Mutating a nanobody against a DUF5615 family PIN-like protein

A phenylalanine on a helix was the most distinctive residue of this site, with a methionine, a second phenylalanine and an arginine nearby. The target was a DUF5615 family PIN-like protein from Cytophagales, and the binder was a nanobody. All the structures and binding effects below, however plausible, were computed rather than measured.

Target sequence: MKLYLDENLSPRFRTCFDSNRFEVFTFQFMGWQGKKNGELLLLLQQEKFRGLITADQLMYSDEQLRRSGLHFFLVRSASDALPDRLSLMNRLNSFLLEHDEKLRQATASKSIVTDGIVSPDLPAGAHLVWIR

Starting nanobody: QVQLVETGGGLVQAGGSLRLSCAASGNNFSSFWFGWFRQAPGKQRELVAAILNTGSTMYADSVKGRFTISRDNTKGSVYLQMNSLKPEDTAVYYCAAETVSPDIGYKYYWGRGTQVTVSS

Structure prediction before any mutation:
Amino acid sequence: MKLYLDENLSPRFRTCFDSNRFEVFTFQFMGWQGKKNGELLLLLQQEKFRGLITADQLMYSDEQLRRSGLHFFLVRSASDALPDRLSLMNRLNSFLLEHDEKLRQATASKSIVTDGIVSPDLPAGAHLVWIR
Amino acid sequence: QVQLVETGGGLVQAGGSLRLSCAASGNNFSSFWFGWFRQAPGKQRELVAAILNTGSTMYADSVKGRFTISRDNTKGSVYLQMNSLKPEDTAVYYCAAETVSPDIGYKYYWGRGTQVTVSS
Repeated sequence: MKLYLDENLSPRFRTCFDSNRFEVFTFQFMGWQGKKNGELLLLLQQEKFRGLITADQLMYSDEQLRRSGLHFFLVRSASDALPDRLSLMNRLNSFLLEHDEKLRQATASKSIVTDGIVSPDLPAGAHLVWIR
Repeated sequence: QVQLVETGGGLVQAGGSLRLSCAASGNNFSSFWFGWFRQAPGKQRELVAAILNTGSTMYADSVKGRFTISRDNTKGSVYLQMNSLKPEDTAVYYCAAETVSPDIGYKYYWGRGTQVTVSS
């Protein structure tokens, strides 16, 4: 499953994800330095990405998120300490592994990852739509 | 440490073919994703093709059906076969590598580039 690690997160976090199950791309590997907001969403759709991992929810409207067809994983850390951020990424990896089949079948979802807890119950996530 | 050295660039007529090679010296070749980028004068560098540790590939729309990326884990090399070349393919081509395994930490490497010139 193709996932994009937003530029507001360190590219080092891509190694926290199972590389046999998830293809986690960075701005460096894609050559997408400075791509964000609606431009980023268009690029992700064009390249058939399934998800966006980001620290910044303020850059996207609910309507943009729904139309993108992407899973959104909003990462919120109470601490900027590297061990806490790594723990948060490792927890997201565990969530992705647990829900892999469901996420592959779903059109879009929204999840908030806070201090190692994943909360997939936001309105976008509650409207997991099976589009064939 | 990994060093990336591109070879196989040169001058070719439109409709012709070239094969670029990227020799990756060092350990843990299989722990990297590889990509070919290109940069024409006055333009931003763009991803041309990528090959993952799983063997999966991706291509820019402008090169789909004409270019083929491959990797040889035994030789530690990455290749870009470029067919049906067009003048707009003229650029410096760069090989790049990025780690996918936590075992060796996060690393990102960039080659020095090789010039490809396609004459009309």

Numbering runs sequentially along each chain, without an antibody scheme. Each candidate was made from the best design so far, which I call the reference, and compared with it. All mutations were in the binder.

The first candidate carried T99S in CDR3, where Thr99 made a backbone hydrogen bond to target Arg14. What happened to predicted binding was that it went up sharply. Ser99 kept the same bond, so the contacts did not explain the gain. T99S was carried forward.

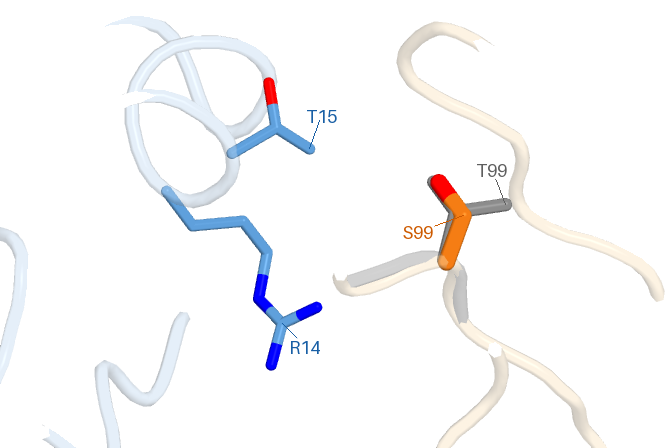
T99S beside target Arg14 and Thr15, with the old side chain in gray, the new one in orange and target residues in blue. The close-ups each come from a single predicted structure, whose polar contacts are dashed; only those that persist from model to model count as bonds in the text.

Next came W33R with E98D. Trp33 in CDR1 lay against target Arg14, Glu23, Val24, Phe25 and Phe29. Glu98 in CDR3 formed a salt bridge with target Arg14, hydrogen-bonded to Thr26 and touched Phe29. With this pair on the binder, predicted binding was far down versus the reference. The complex could not be modelled reliably, and this candidate alone could not show which mutation was responsible.

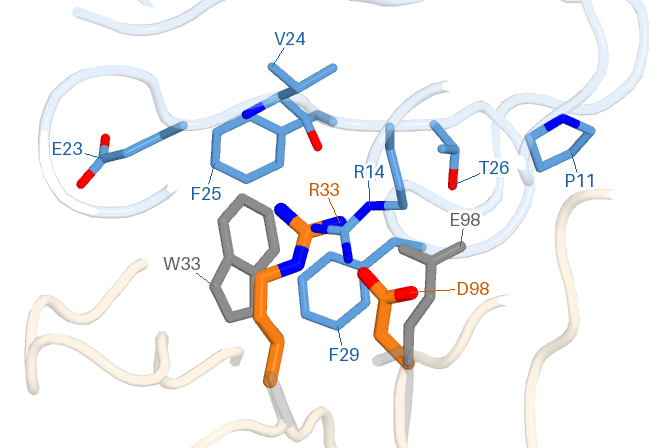
W33R and E98D laid onto the earlier design's pose, near target Arg14, Phe25, Thr26 and Phe29.

Another candidate paired E98D with S56R in CDR2, where Ser56 only grazed target Glu23. Following these mutations, the complex showed impaired binding in the prediction. Arg56 made a salt bridge with Glu23, though it also approached the like charge of target Lys2. Asp98 kept the bridge to target Arg14 but lost Thr26, and binder Tyr106 lost target Thr15. The shorter acid may have cost more than the new bridge returned.

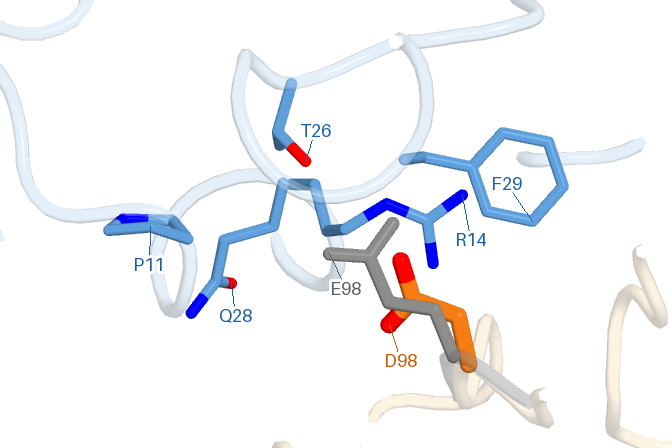
E98D in the candidate that also carried S56R, with target Arg14, Thr26 and Phe29.

E98D was then tried alone, taking one methylene out of the side chain that reached target Arg14, Thr26 and Phe29. Modelled in complex with the target, this variant was seemingly a much weaker binder. Asp98 retained the salt bridge and added a backbone hydrogen bond to Arg14, but again missed Thr26, while binder Tyr106 came away from target Arg14 and Thr15. Charge alone was apparently insufficient without glutamate's reach. The milder drop in the previous candidate also suggested that S56R had compensated in part.

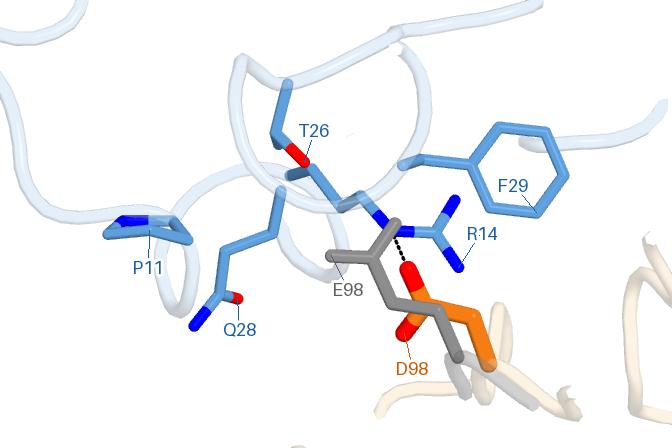
E98D alone, with target Arg14, Thr26 and Phe29.

G35R replaced a CDR1 glycine that made only glancing contact with target Phe29. What happened to computed binding was that it fell steeply, and no dependable pose emerged. This position usually lies within the nanobody's sheet, so an arginine may have crowded its neighbours or Phe29.

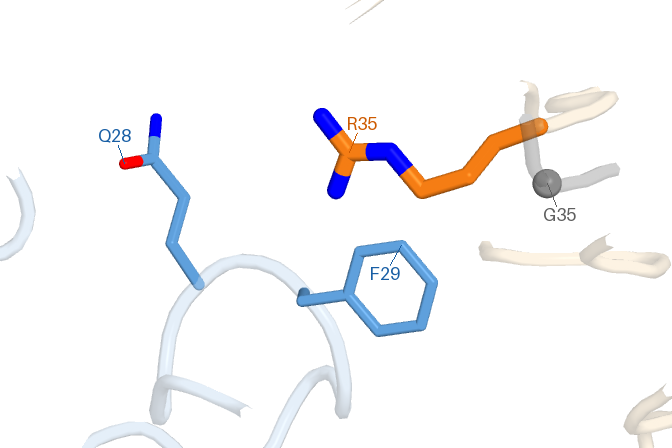
G35R near target Gln28 and Phe29.

N53H was combined with E98D. Asn53 in CDR2 just brushed target Ser19, while Glu98 held target Arg14, Thr26 and Phe29 as before. The pair put predicted binding far below the reference. His53 settled against Ser19 and hydrogen-bonded to its backbone, but Asp98 again lacked Thr26, and binder Tyr106 lost target Thr15. Whatever the histidine offered, it did not appear to offset the shortened acid.

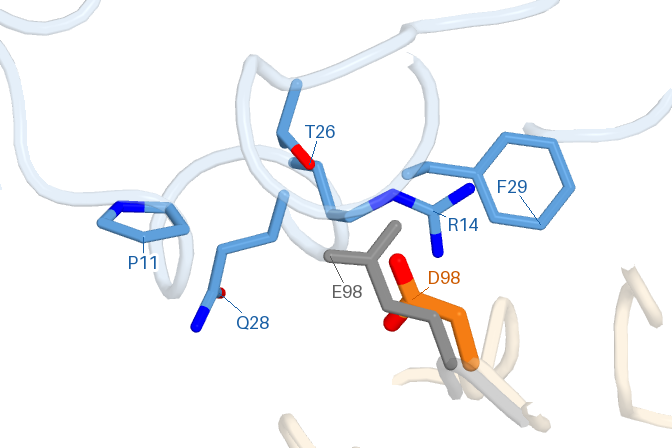
E98D in the candidate that also carried N53H, with target Arg14, Thr26 and Phe29.

G105Y changed a CDR3 glycine that scarcely reached target Thr15. Following this mutation, the modelled complex showed severely impaired binding, with no trustworthy placement of the nanobody. Glycine permits backbone angles that other residues resist, so the loop may have needed that freedom, or simply lacked room for a ring.

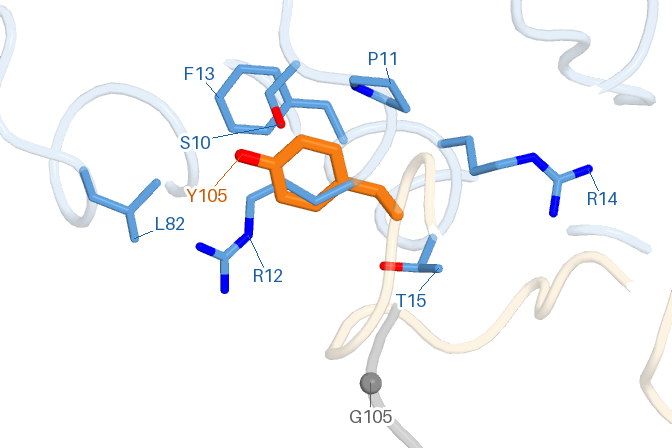
G105Y laid onto the earlier design's pose, near target Pro11, Arg12, Arg14 and Thr15.

L52I altered a CDR2 leucine resting on target Glu23, Phe25 and Phe29. The variant, modelled with the target, looked like a far weaker binder. Ile52 kept Glu23 but touched neither phenylalanine. Isoleucine is the same size as leucine but branches closer to the backbone, so shape probably mattered here as well as hydrophobicity.

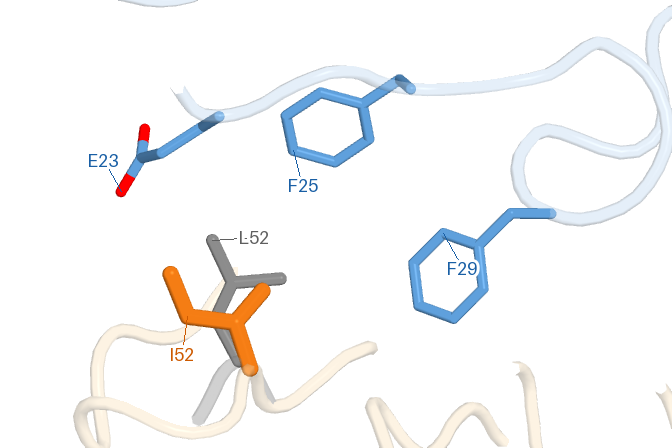
L52I with target Glu23, Phe25 and Phe29.

W33F and S101Y came together. Trp33 spanned target Arg14, Glu23, Val24, Phe25 and Phe29, whereas Ser101 in CDR3 hardly met target Thr15. What happened to expected binding was that it dropped a long way. The pose was too uncertain to read contacts from, and either the smaller ring at 33 or the added bulk at 101 could have been the cause. The reference still carried only T99S.

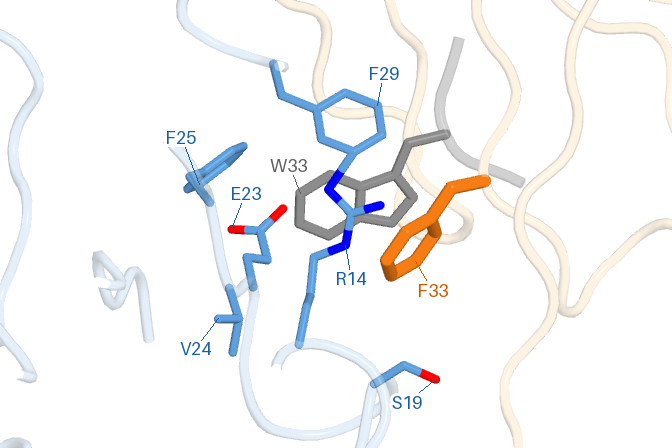
W33F in the candidate that also carried S101Y, with target Arg14, Glu23, Val24, Phe25 and Phe29.

S56R was next paired with Y108M. Ser56 sat at the edge of target Glu23, and Tyr108 in CDR3 leaned on target Gln28 and hydrogen-bonded to its backbone. With these two on the binder, predicted binding was up versus the reference. Arg56 again bridged to Glu23 despite nearby target Lys2. Met108 gave up the hydrogen bond but touched target Phe29 as well as Gln28, and binder Pro102 gained contact with target Thr15. Both the charge pairing and the flexible, nonpolar contact with Phe29 were plausible contributors, though neither mutation was tested alone. Both were carried forward.

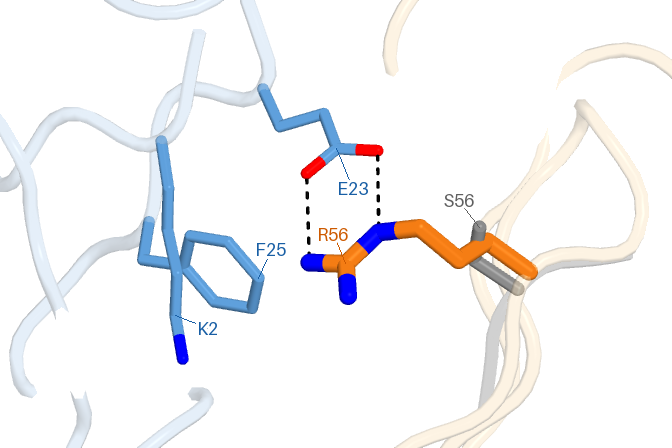
S56R in the candidate that also carried Y108M, with target Lys2, Glu23 and Phe25.

E98P put proline in place of the glutamate contacting target Arg14, Thr26 and Phe29. Following E98P, the complex showed greatly impaired binding in the model. Pro98 still touched Arg14 and Phe29, but the salt bridge and hydrogen bond vanished and the nanobody shifted. Binder Trp33 lost target Arg14 and Phe29, and binder Val100 lost target Ser19. Together with the aspartate results, this suggested that the position needed both charge and length, although proline may also have distorted the backbone.

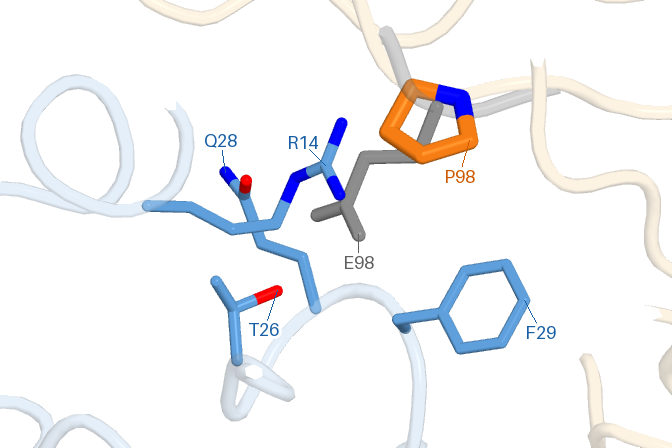
E98P with target Arg14, Thr26, Gln28 and Phe29.

W33R was then made by itself, replacing the ring that covered target Arg14, Glu23, Val24, Phe25 and Phe29. Modelled in complex, this variant was seemingly a stronger binder. Arg33 lay against Arg14 and Phe29 and hydrogen-bonded to the Val24 backbone, even though this brought two arginines close together. Elsewhere, binder Leu52 gained contact with target Phe29, binder Val100 met target Thr15, and binder Tyr106 took over from Glu98 in hydrogen-bonding to target Thr26. Binder Phe37 lost Phe29, and binder Ser99 lost its bond to Arg14.

A long side chain able to reach the target backbone, along with these rearrangements, may have outweighed the repulsion. The earlier drop with W33R and E98D therefore probably owed much to the aspartate, although the reference had also changed since then. W33R was carried forward.

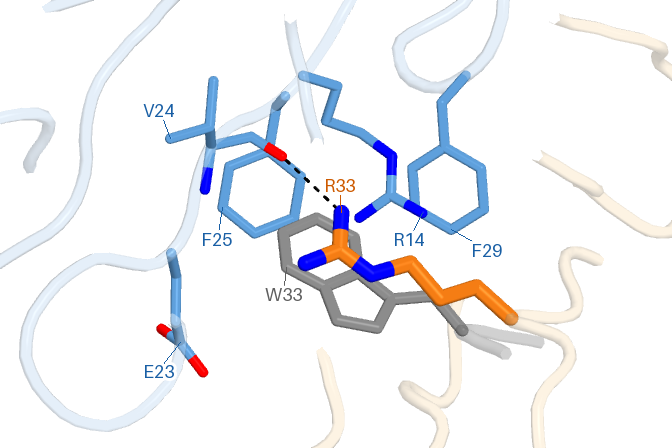
W33R with target Arg14, Glu23, Val24, Phe25 and Phe29.

Y106Q changed the CDR3 tyrosine that now contacted target Pro11, Arg12, Thr26 and Gln28, with a hydrogen bond to Thr26. What happened to predicted binding was that it went down heavily. Gln106 touched only target Pro11 and Arg14. Binder Arg33 traded target Arg14 for Phe25, binder Val100 lost target Thr15, and binder Ser99 recovered its bond to Arg14. Glutamine apparently could not span the surface that the ring had covered.

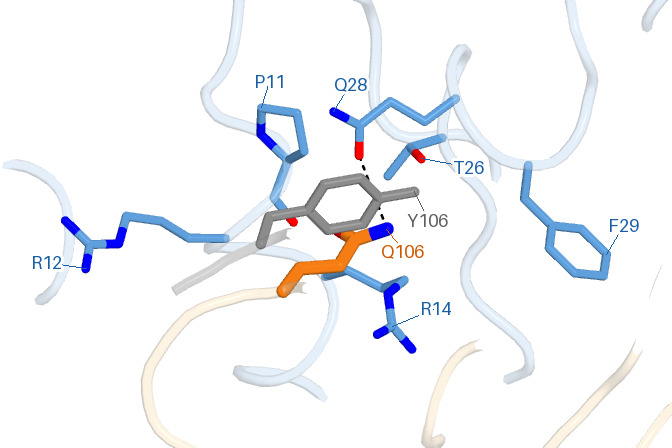
Y106Q with target Pro11, Arg12, Arg14, Thr26 and Gln28.

Y106T swapped the same tyrosine, lying between target Pro11 and Thr26, for a smaller hydroxyl-bearing residue. This left computed binding far down versus the reference. Thr106 touched Pro11 and hydrogen-bonded to its backbone, and binder Glu98 regained its bond to Thr26. Those bonds seemed a poor exchange for the ring's broad contact.

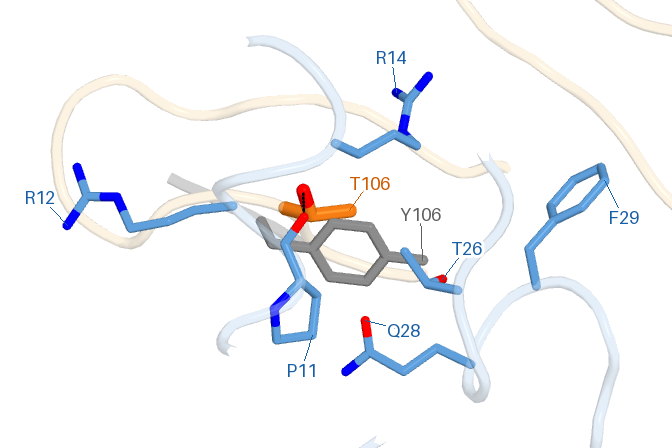
Y106T with target Pro11, Arg12, Thr26 and Gln28.

Y106R placed a long, positive side chain where the tyrosine had met target Pro11, Arg12, Thr26 and Gln28. Following this mutation, the complex showed much poorer predicted binding, and the model settled on no reliable arrangement. Repulsion from target Arg12 and Arg14 was possible, but losing the ring could have been enough, as the neutral replacements suggested.

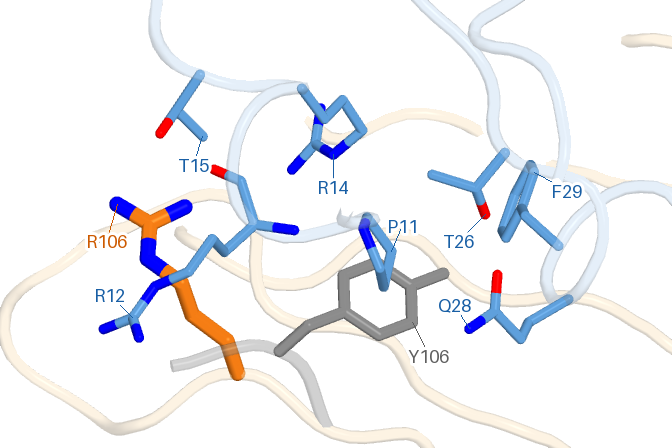
Y106R laid onto the earlier design's pose, near target Pro11, Arg12, Arg14 and Thr26.

Y59E was tried with Y106L. Tyr59 in CDR2 only skimmed target Glu47, while Tyr106 stretched from target Pro11 and Arg12 across to Thr26 and Gln28. The modelled variant appeared to be a much weaker binder. Glu59 remained marginal to Glu47. Leu106 touched Arg12 and made a backbone hydrogen bond to target Arg14, but lost the tyrosine's other partners, and contacts shuffled elsewhere, with binder Arg33 leaving Arg14. This fitted the other replacements at 106, though an acid near Glu47 could also have contributed.

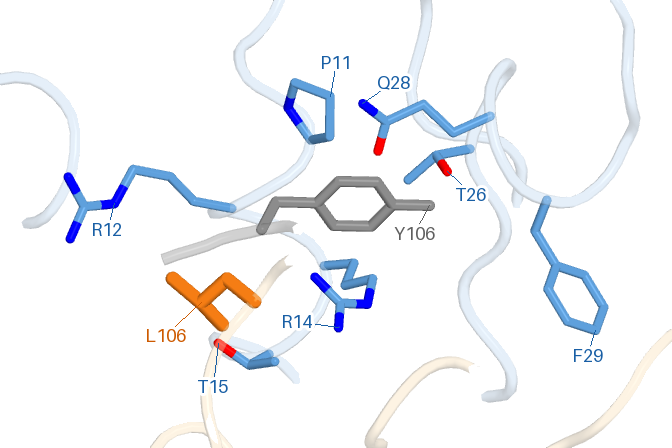
Y106L in the candidate that also carried Y59E, with target Pro11, Arg12, Arg14 and Thr26.

R33H replaced the arginine that lay against target Arg14 and Phe29 and bonded to the Val24 backbone. What happened to modelled binding was that it declined sharply. His33 kept Phe29 and hydrogen-bonded to Arg14, but no longer reached Val24. The contacts that binder Leu52, Val100 and Tyr106 had gained with W33R disappeared. Binder Phe37 and Glu98 recovered theirs, and binder Asn53 bonded to target Ser19. Relieving the charge repulsion was apparently worth less than reaching Val24, which both tryptophan and arginine had done.

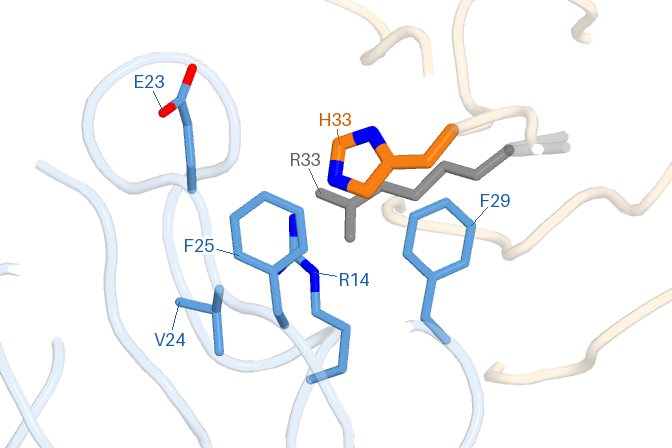
R33H with target Arg14, Val24 and Phe29.

The best design overall carried W33R, S56R, T99S and Y108M. It was predicted to bind far better than the starting nanobody, and its interface was modelled with confidence.

Final nanobody: QVQLVETGGGLVQAGGSLRLSCAASGNNFSSFRFGWFRQAPGKQRELVAAILNTGRTMYADSVKGRFTISRDNTKGSVYLQMNSLKPEDTAVYYCAAESVSPDIGYKMYWGRGTQVTVSS

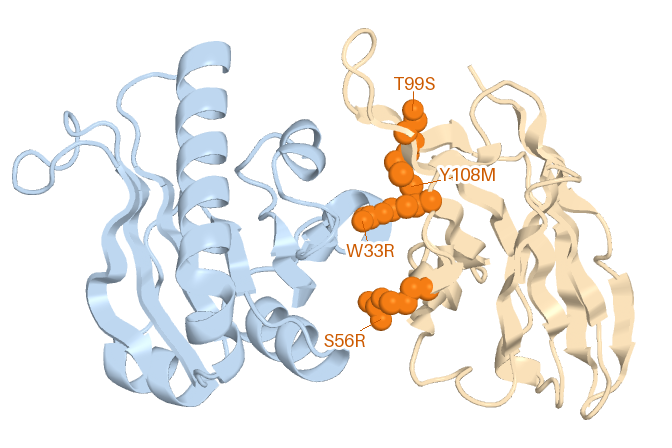
The whole final complex, with the target in pale blue, the binder in pale orange and the side chains that differ from the start as orange spheres.

For this target, the predictions favored a binder that covered target Phe25, Phe29 and Met30 with well-fitted nonpolar side chains. Binder Leu47, Ala50, Leu52, Met58 and Met108 did that job, with leucine clearly preferred over isoleucine at 52. Beside that patch, they favored glutamate at binder position 98 to pair with target Arg14, and tyrosine at 106 to stretch from target Pro11 and Arg12 to Thr26 and Gln28. Position 33 did best with a side chain long enough to reach target Val24 while touching Phe29, with arginine ahead of tryptophan. Arginine at 56, facing target Glu23, was favored together with methionine at 108, and serine beat threonine at 99 for reasons the contacts did not reveal.

The predictions argued against shortening or removing the acid at 98, giving up the ring at 106, using histidine at 33, and putting large residues in place of binder Gly35 or Gly105. Chemical similarity was a poor guide, since E98D and L52I both fared badly while W33R helped. Reach and shape seemed to count for more.